Student: Which surface of CutA, the bacterial divalent-cation tolerance protein, does this antibody Fv cover?

The target sequence is MKIYLFLSTAGSEREGKKIARHLVEEGLAACVNIVPRISSFFFWEGKLAQEKEVLILGKAEGKKLNKIKGHIQSMHSYSLPEILFFKVDGGEKRYLRWVARKGGGKVQKRG

The starting design is VH: QVQLQQPGSELVRPGASVKLSCKASGYFRRQQDIHWVKQRPGQGLEWIGNILIIFRQINYNEKFKRKATLTVDTSSNTAYMELSSLTSEDSAVYFCTVGKSDYWGQGTSVTVSS VL: DVVMTQTPLSLPVSLGDQASISCRSSQSLLQKNGLPSLHWYLQKPGQSPKLLIYKAFLRSSGVPDRFSGSGSGTDFTLKISRVEAEDLGVYFCSQFLQGVQTFGGGTKLEIK

Folding the sequences together gives this model.
């Protein structure tokens, strides 16, 4: 019914991929994208700081967001991870239906 | 991957203070916290407290609240724990960890000579 | 205070055996997200502890799949499907409820 993007960041690509794999395998997110090299700029203690990070961007049904947040918090090496939700107001309808109903699904067992 | 470097040992007098260091091989990120853990010979592990770097927010185990002081210097990527009013009961190995205890320092063996 | 009780205190095994280590908490460790605040560590002689399993079920990076965690509420188990020489040492469970950590007393996994 309602579709959301969720956004998080991680300190390494390895961590970002581990979180992404888990969320998809558990059926919490339909798809998770990893942008492997981002620069984060912010003021901290009076100075402009820059850090290298990885962006985690996922698509999921709104009813799964609380579990997604809890699983990211649990897996994340940061004790205060960035986790943001954005409601999707529209998009290609077949893709949105795929995210809502069966997105990525669960990983098939080995034959 | 961050590696944590701690001095191997410290020999100190009863009643004195000691400041233990924990240096990251890379850098600490503002969203991380740093934990300290005590281990006496033949005893289990005791959590001393943590410091959340971005806010310098500290939680202490009540047992250590008057014993330990936690700080972090982000410019040198070093966390510190100061132990005050040392007694023989403070003789132990002290570990630092970062993240959700994924990465541990090798520990500093503190010996309080009486 | 949450008390963590491990059994057995010593677990002699032969290489290749299955091993099971139990950890019981005095209070439920279940959180609202369904992931218990329970963690498992291995400490080899002369080394620092290494995280094996976090949130009762999740393997830490680089931990072999012969290690698995299970349990709920107050009763938790660490299983090793085939013990190897590198698995010998002392295993600790810990809890992190409400920002306060306590550890179990340890279980020594050793060769019989």

Tutor: VH covers target strands and loops bearing acidic E45 and E51 and the hydrophobic side chains of F42, W44, Y78 and L80. VL lies against helices that include R14, H71, S74 and M75. Numbering is sequential along each chain, and binder residues carry a VH or VL label. Nothing here is measured; all structures and effects are predicted.

Student: Does the VH Q31->R variant gain or lose affinity?

Tutor: It gains predicted affinity and becomes the reference, the design that subsequent substitutions build on. The glutamine, in CDR-H1, rests against target Y78 and L80 and hydrogen-bonds to that loop's backbone. Arginine keeps the packing and the backbone pairing with S79, and adds salt bridges to E53 and E82. Its length and positive charge probably suit this acidic pair.

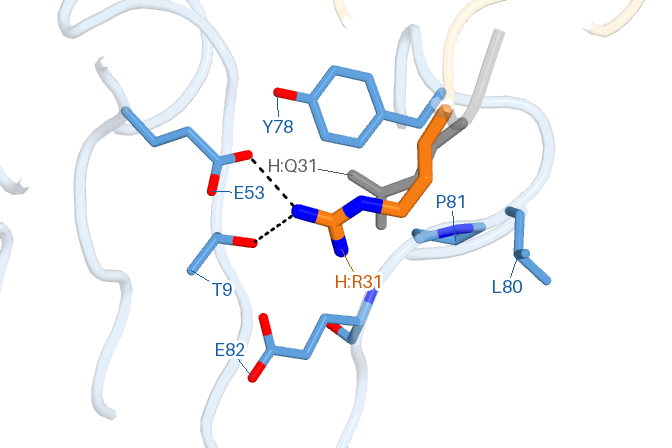
VH Q31->R is shown near target E53, Y78, L80 and E82, with the old side chain gray, the new one orange and target residues blue. These views use one predicted model apiece and draw its polar contacts as dashes; a bond that most other predictions lack is treated as absent in the text.

Student: Summarise the binding consequence of VL Q31->P with VL L58->R.

Tutor: Enhanced binding is predicted, and both enter the reference. In CDR-L2, leucine leans on target H22, whereas arginine hydrogen-bonds to it and forms a salt bridge with E25. VL position 31, in CDR-L1, makes no lasting contact either way, though nearby VL L35 gains contacts with H22 and S74. This trial cannot apportion the credit.

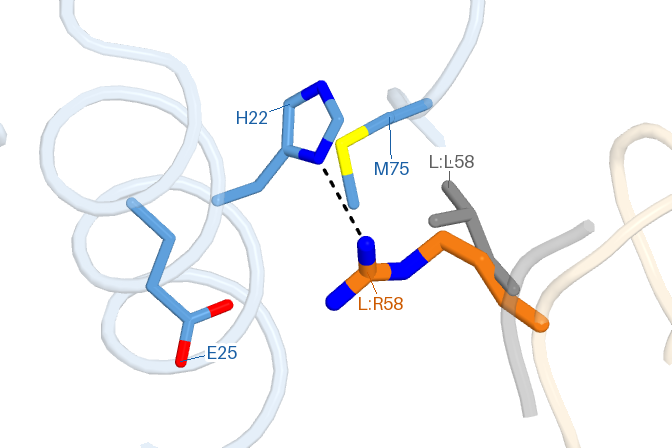
VL L58->R is shown with target H22, E25 and M75.

Student: In your view, is VH R29->H a gain or a loss?

Tutor: A large predicted loss, so the reference stands. This CDR-H1 arginine hydrogen-bonds to the backbone of target G11 and K52. Histidine bonds to E51 and Y78 instead, and CDR-H2 loses contacts with W44 and L80. The shorter side chain presumably cannot reach the backbone sites that help seat VH.

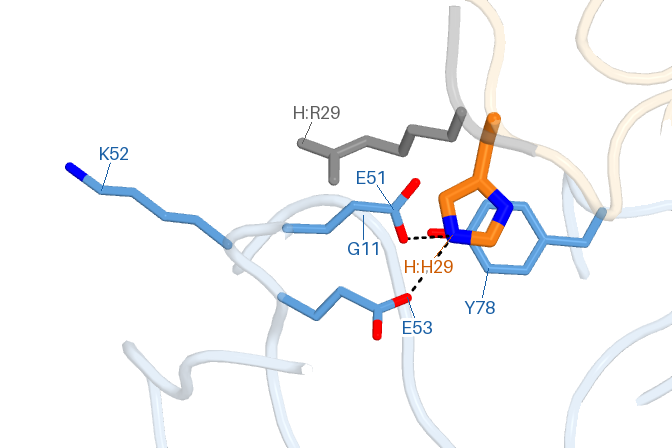
VH R29->H is shown with target G11, E51, K52 and Y78.

Student: Is the VL S61->E variant a stronger binder?

Tutor: No, it is predicted to bind about as well, and serine stays. A hydrogen bond to target R14 becomes a salt bridge with some packing. The cost of stripping water from the charges may offset their attraction.

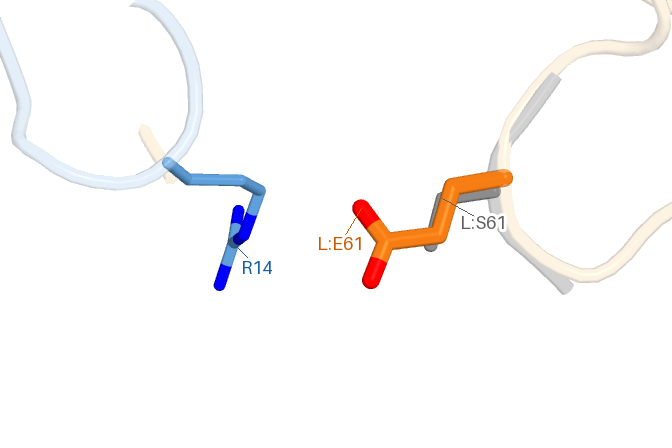
VL S61->E is shown with target R14.

Student: Is VH Y27->F with VL G34->S a favourable change?

Tutor: Neutral in the prediction, so neither is kept. The CDR-H1 tyrosine touches target E51 and hydrogen-bonds to the K52 backbone; phenylalanine, lacking the hydroxyl, holds neither contact. In CDR-L1, glycine only grazes the target, while serine bonds to the G70 backbone. A loss and a gain may cancel, or both may matter little.

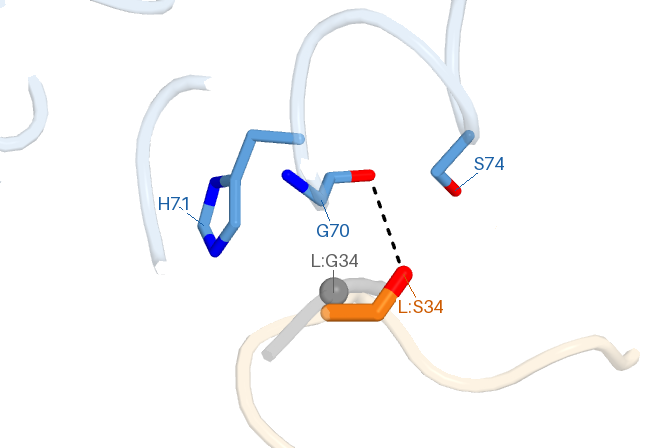
VL G34->S is shown with target G70, H71 and S74.

Student: After VH R30->I and VL Y54->F, how well does it bind?

Tutor: About as well as before, by prediction, leaving the reference unchanged. In CDR-H1, isoleucine gives up arginine's salt bridge to target E51 but preserves the backbone hydrogen bond there and the packing against F42 and W44. In the VL framework, phenylalanine keeps tyrosine's contact with K18 and adds M75. The salt bridge seems dispensable, at least in this pairing.

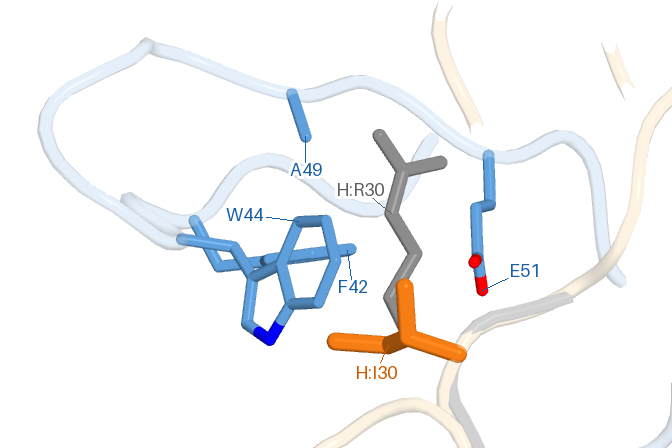
VH R30->I is shown with target F42, W44 and E51.

Student: Tell me whether VL L35->N gains or loses affinity.

Tutor: It loses predicted affinity, so leucine remains. This CDR-L1 leucine nestles among target H22, H71, S74 and M75, with its backbone bonded to S74. Asparagine merely brushes H71, and VL K55 also loses its bond to S74. A polar amide appears to be a poor replacement for nonpolar bulk here.

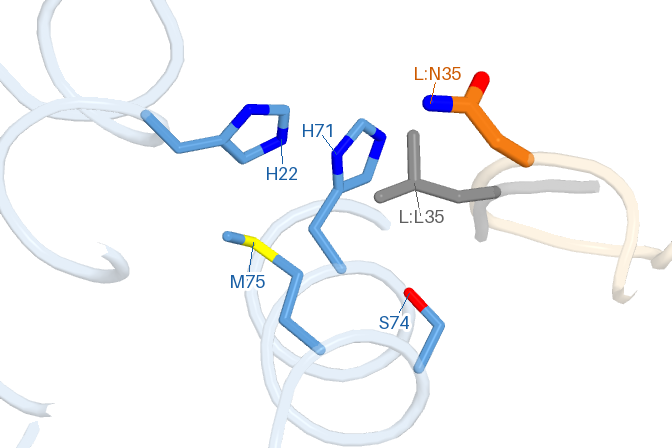
VL L35->N is shown with target H22, H71, S74 and M75.

Student: What is the binding consequence of VH R31->T with VL L35->G?

Tutor: Greatly reduced predicted binding, and both are discarded. The complex cannot be modelled with confidence, so the new contacts are unknown. Threonine cannot supply arginine's salt bridges to target E53 and E82, and glycine has no side chain to lay against the helices. Both patches plausibly suffer, but their shares cannot be separated.

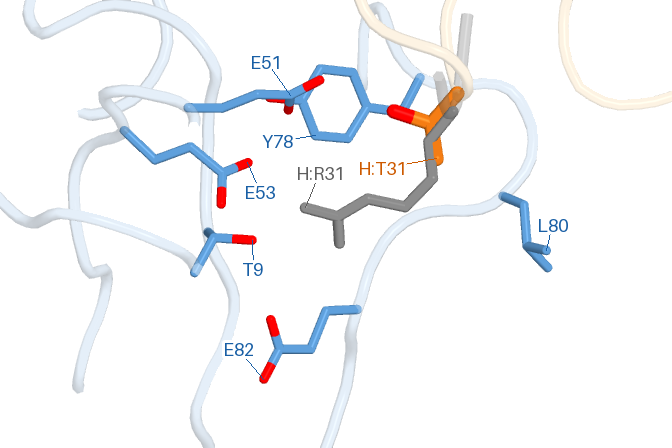
VH R31->T is shown with target E53, Y78, L80 and E82.

Student: Is VH D102->R with VL K55->Q a gain or a loss?

Tutor: A predicted gain, and both join the reference. The CDR-H3 aspartate has no stable contact, whereas arginine forms a salt bridge with target E15, hydrogen-bonds to the M75 backbone and lies against S77. In CDR-L2, glutamine retains lysine's bond to the S74 backbone while its packing shifts from S74 to M75. Arginine looks the likelier contributor, though this trial does not isolate it.

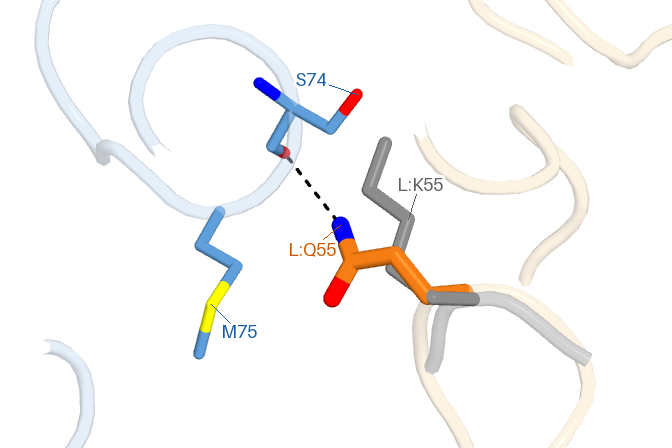
VL K55->Q is shown with target S74 and M75.

Student: Does VL N33->Y make a stronger binder?

Tutor: No, computed binding is about the same, and asparagine stays. Either residue at this CDR-L1 position rests against target N66 and K67, so the larger ring finds no additional partner.

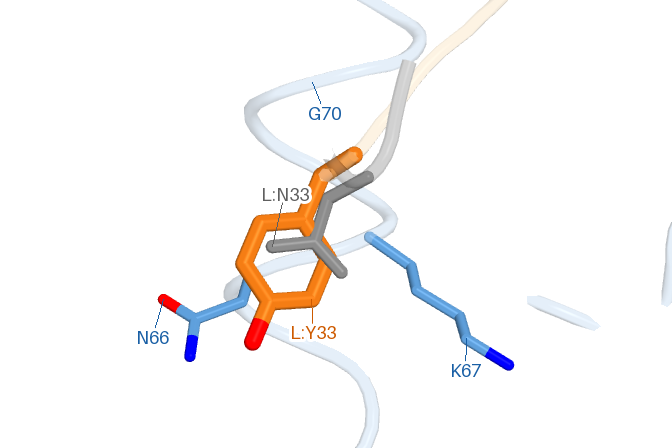
VL N33->Y is shown with target N66, K67 and G70.

Student: Is VL Y54->F favourable on its own?

Tutor: It is predicted to be neither favourable nor harmful, and is not adopted. Tyrosine touches target K18, while phenylalanine here makes no persistent contact. That suggests the hydroxyl and this framework contact contribute little.

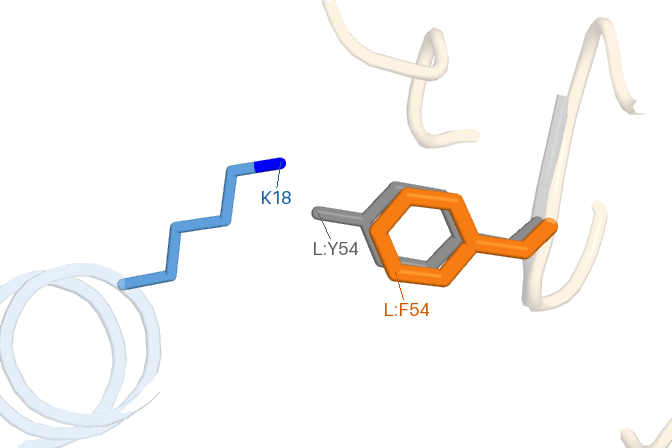
VL Y54->F is shown with target K18.

Student: After VL R58->L, how well does the design bind?

Tutor: Better than before, by prediction, so the starting leucine returns to the reference. Arginine at this stage hydrogen-bonds to target H22 and pairs with E26. Leucine instead packs against M75, while VL Q55 gains contact with S74 and the VL R59 backbone bonds to K18. Nonpolar packing apparently suits this spot better. The earlier paired gain may therefore come from VL P31, or the preference may shift once VL Q55 is present.

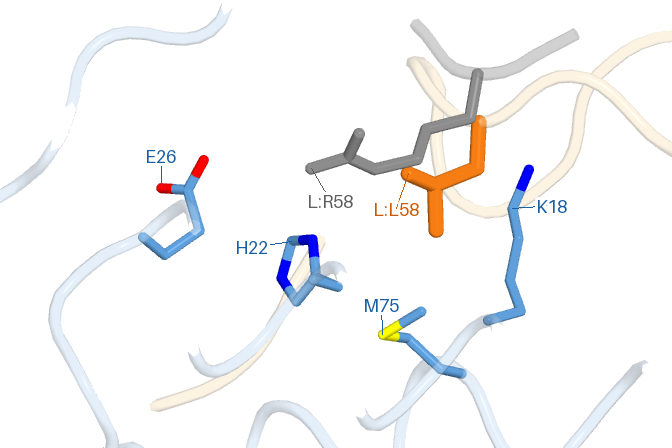
VL R58->L is shown with target K18, H22, E26 and M75.

Student: Does VL L58->N gain or lose affinity?

Tutor: It loses computed affinity, and the reference keeps leucine. The contact with target M75 disappears, and asparagine finds no replacement. This suggests that leucine's advantage lies in its hydrophobic surface, beyond simply being shorter than arginine or uncharged.

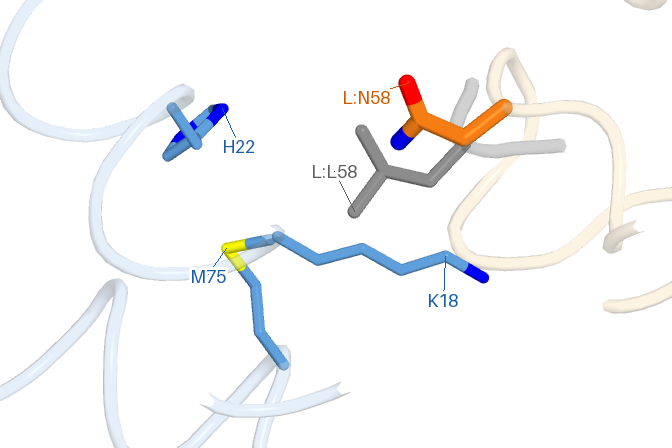
VL L58->N is shown with target K18, H22 and M75.

Student: Summarise the consequence of VH R102->D.

Tutor: Reduced binding is predicted, so arginine stays. In the reference it hydrogen-bonds to the backbone of target M75 and H76 and touches S77; aspartate maintains none of this. Arginine can donate hydrogen bonds to backbone carbonyls, which a carboxylate cannot, and that probably matters. This lone reversal supports a contribution from VH R102 itself, while leaving that of VL Q55 unsettled.

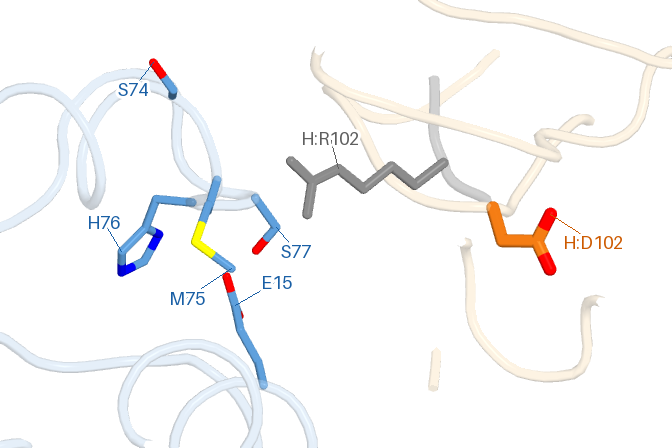
VH R102->D is shown with target E15, M75, H76 and S77.

Student: Is VL P31->E with VL N33->Y a gain or a loss?

Tutor: Seemingly a wash in the prediction, so neither is carried forward. Proline only skims target S74, glutamate has no regular partner, and tyrosine meets N66 and K67 as asparagine does. VL L35 loses its contact with M75 without evident cost. Any benefit of the proline remains unexplained by its contacts.

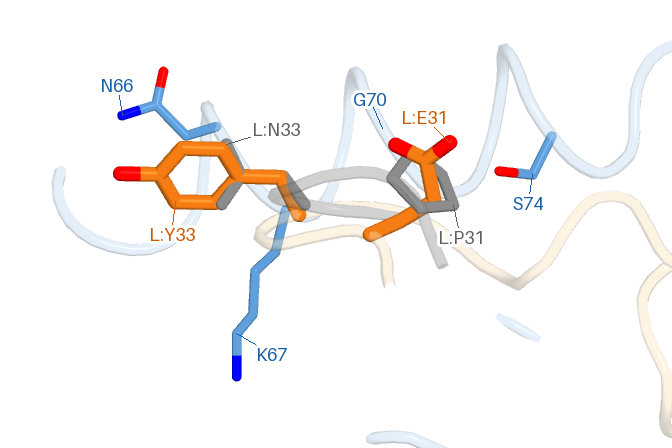
VL P31->E and VL N33->Y are shown with target N66, K67, G70 and S74.

Student: Which design is best overall?

Tutor: The one carrying VH Q31->R, VH D102->R, VL Q31->P and VL K55->Q. It is predicted to bind far better than the start, with a confidently modelled interface.

Its sequence is VH: QVQLQQPGSELVRPGASVKLSCKASGYFRRRQDIHWVKQRPGQGLEWIGNILIIFRQINYNEKFKRKATLTVDTSSNTAYMELSSLTSEDSAVYFCTVGKSRYWGQGTSVTVSS VL: DVVMTQTPLSLPVSLGDQASISCRSSQSLLPKNGLPSLHWYLQKPGQSPKLLIYQAFLRSSGVPDRFSGSGSGTDFTLKISRVEAEDLGVYFCSQFLQGVQTFGGGTKLEIK

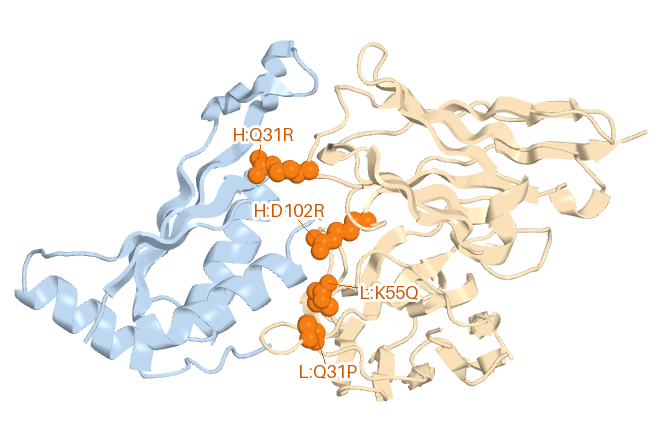
The whole final complex is shown with the target pale blue, the binder pale orange and side chains that differ from the start as orange spheres.

Student: What does this target want from a binder?

Tutor: The predictions favour long, positively charged hydrogen-bond donors at three sites: VH R29 for the backbone of target G11 and K52, VH R31 for E53 and E82, and VH R102 for the backbone of M75 and H76. Against the helices they favour hydrophobic side chains, with VL L35 on H71, S74 and M75, and VL L58 on M75.

There appears to be more freedom at VL positions 33, 54 and 61, and at VH position 30, where both residues tried cover F42 and W44. The changes to avoid are histidine at VH 29, aspartate at VH 102, asparagine at VL 35 or 58, and shrinking VH 31 and VL 35 together. An extra salt bridge alone does not ensure better predicted binding, especially where it replaces hydrophobic packing.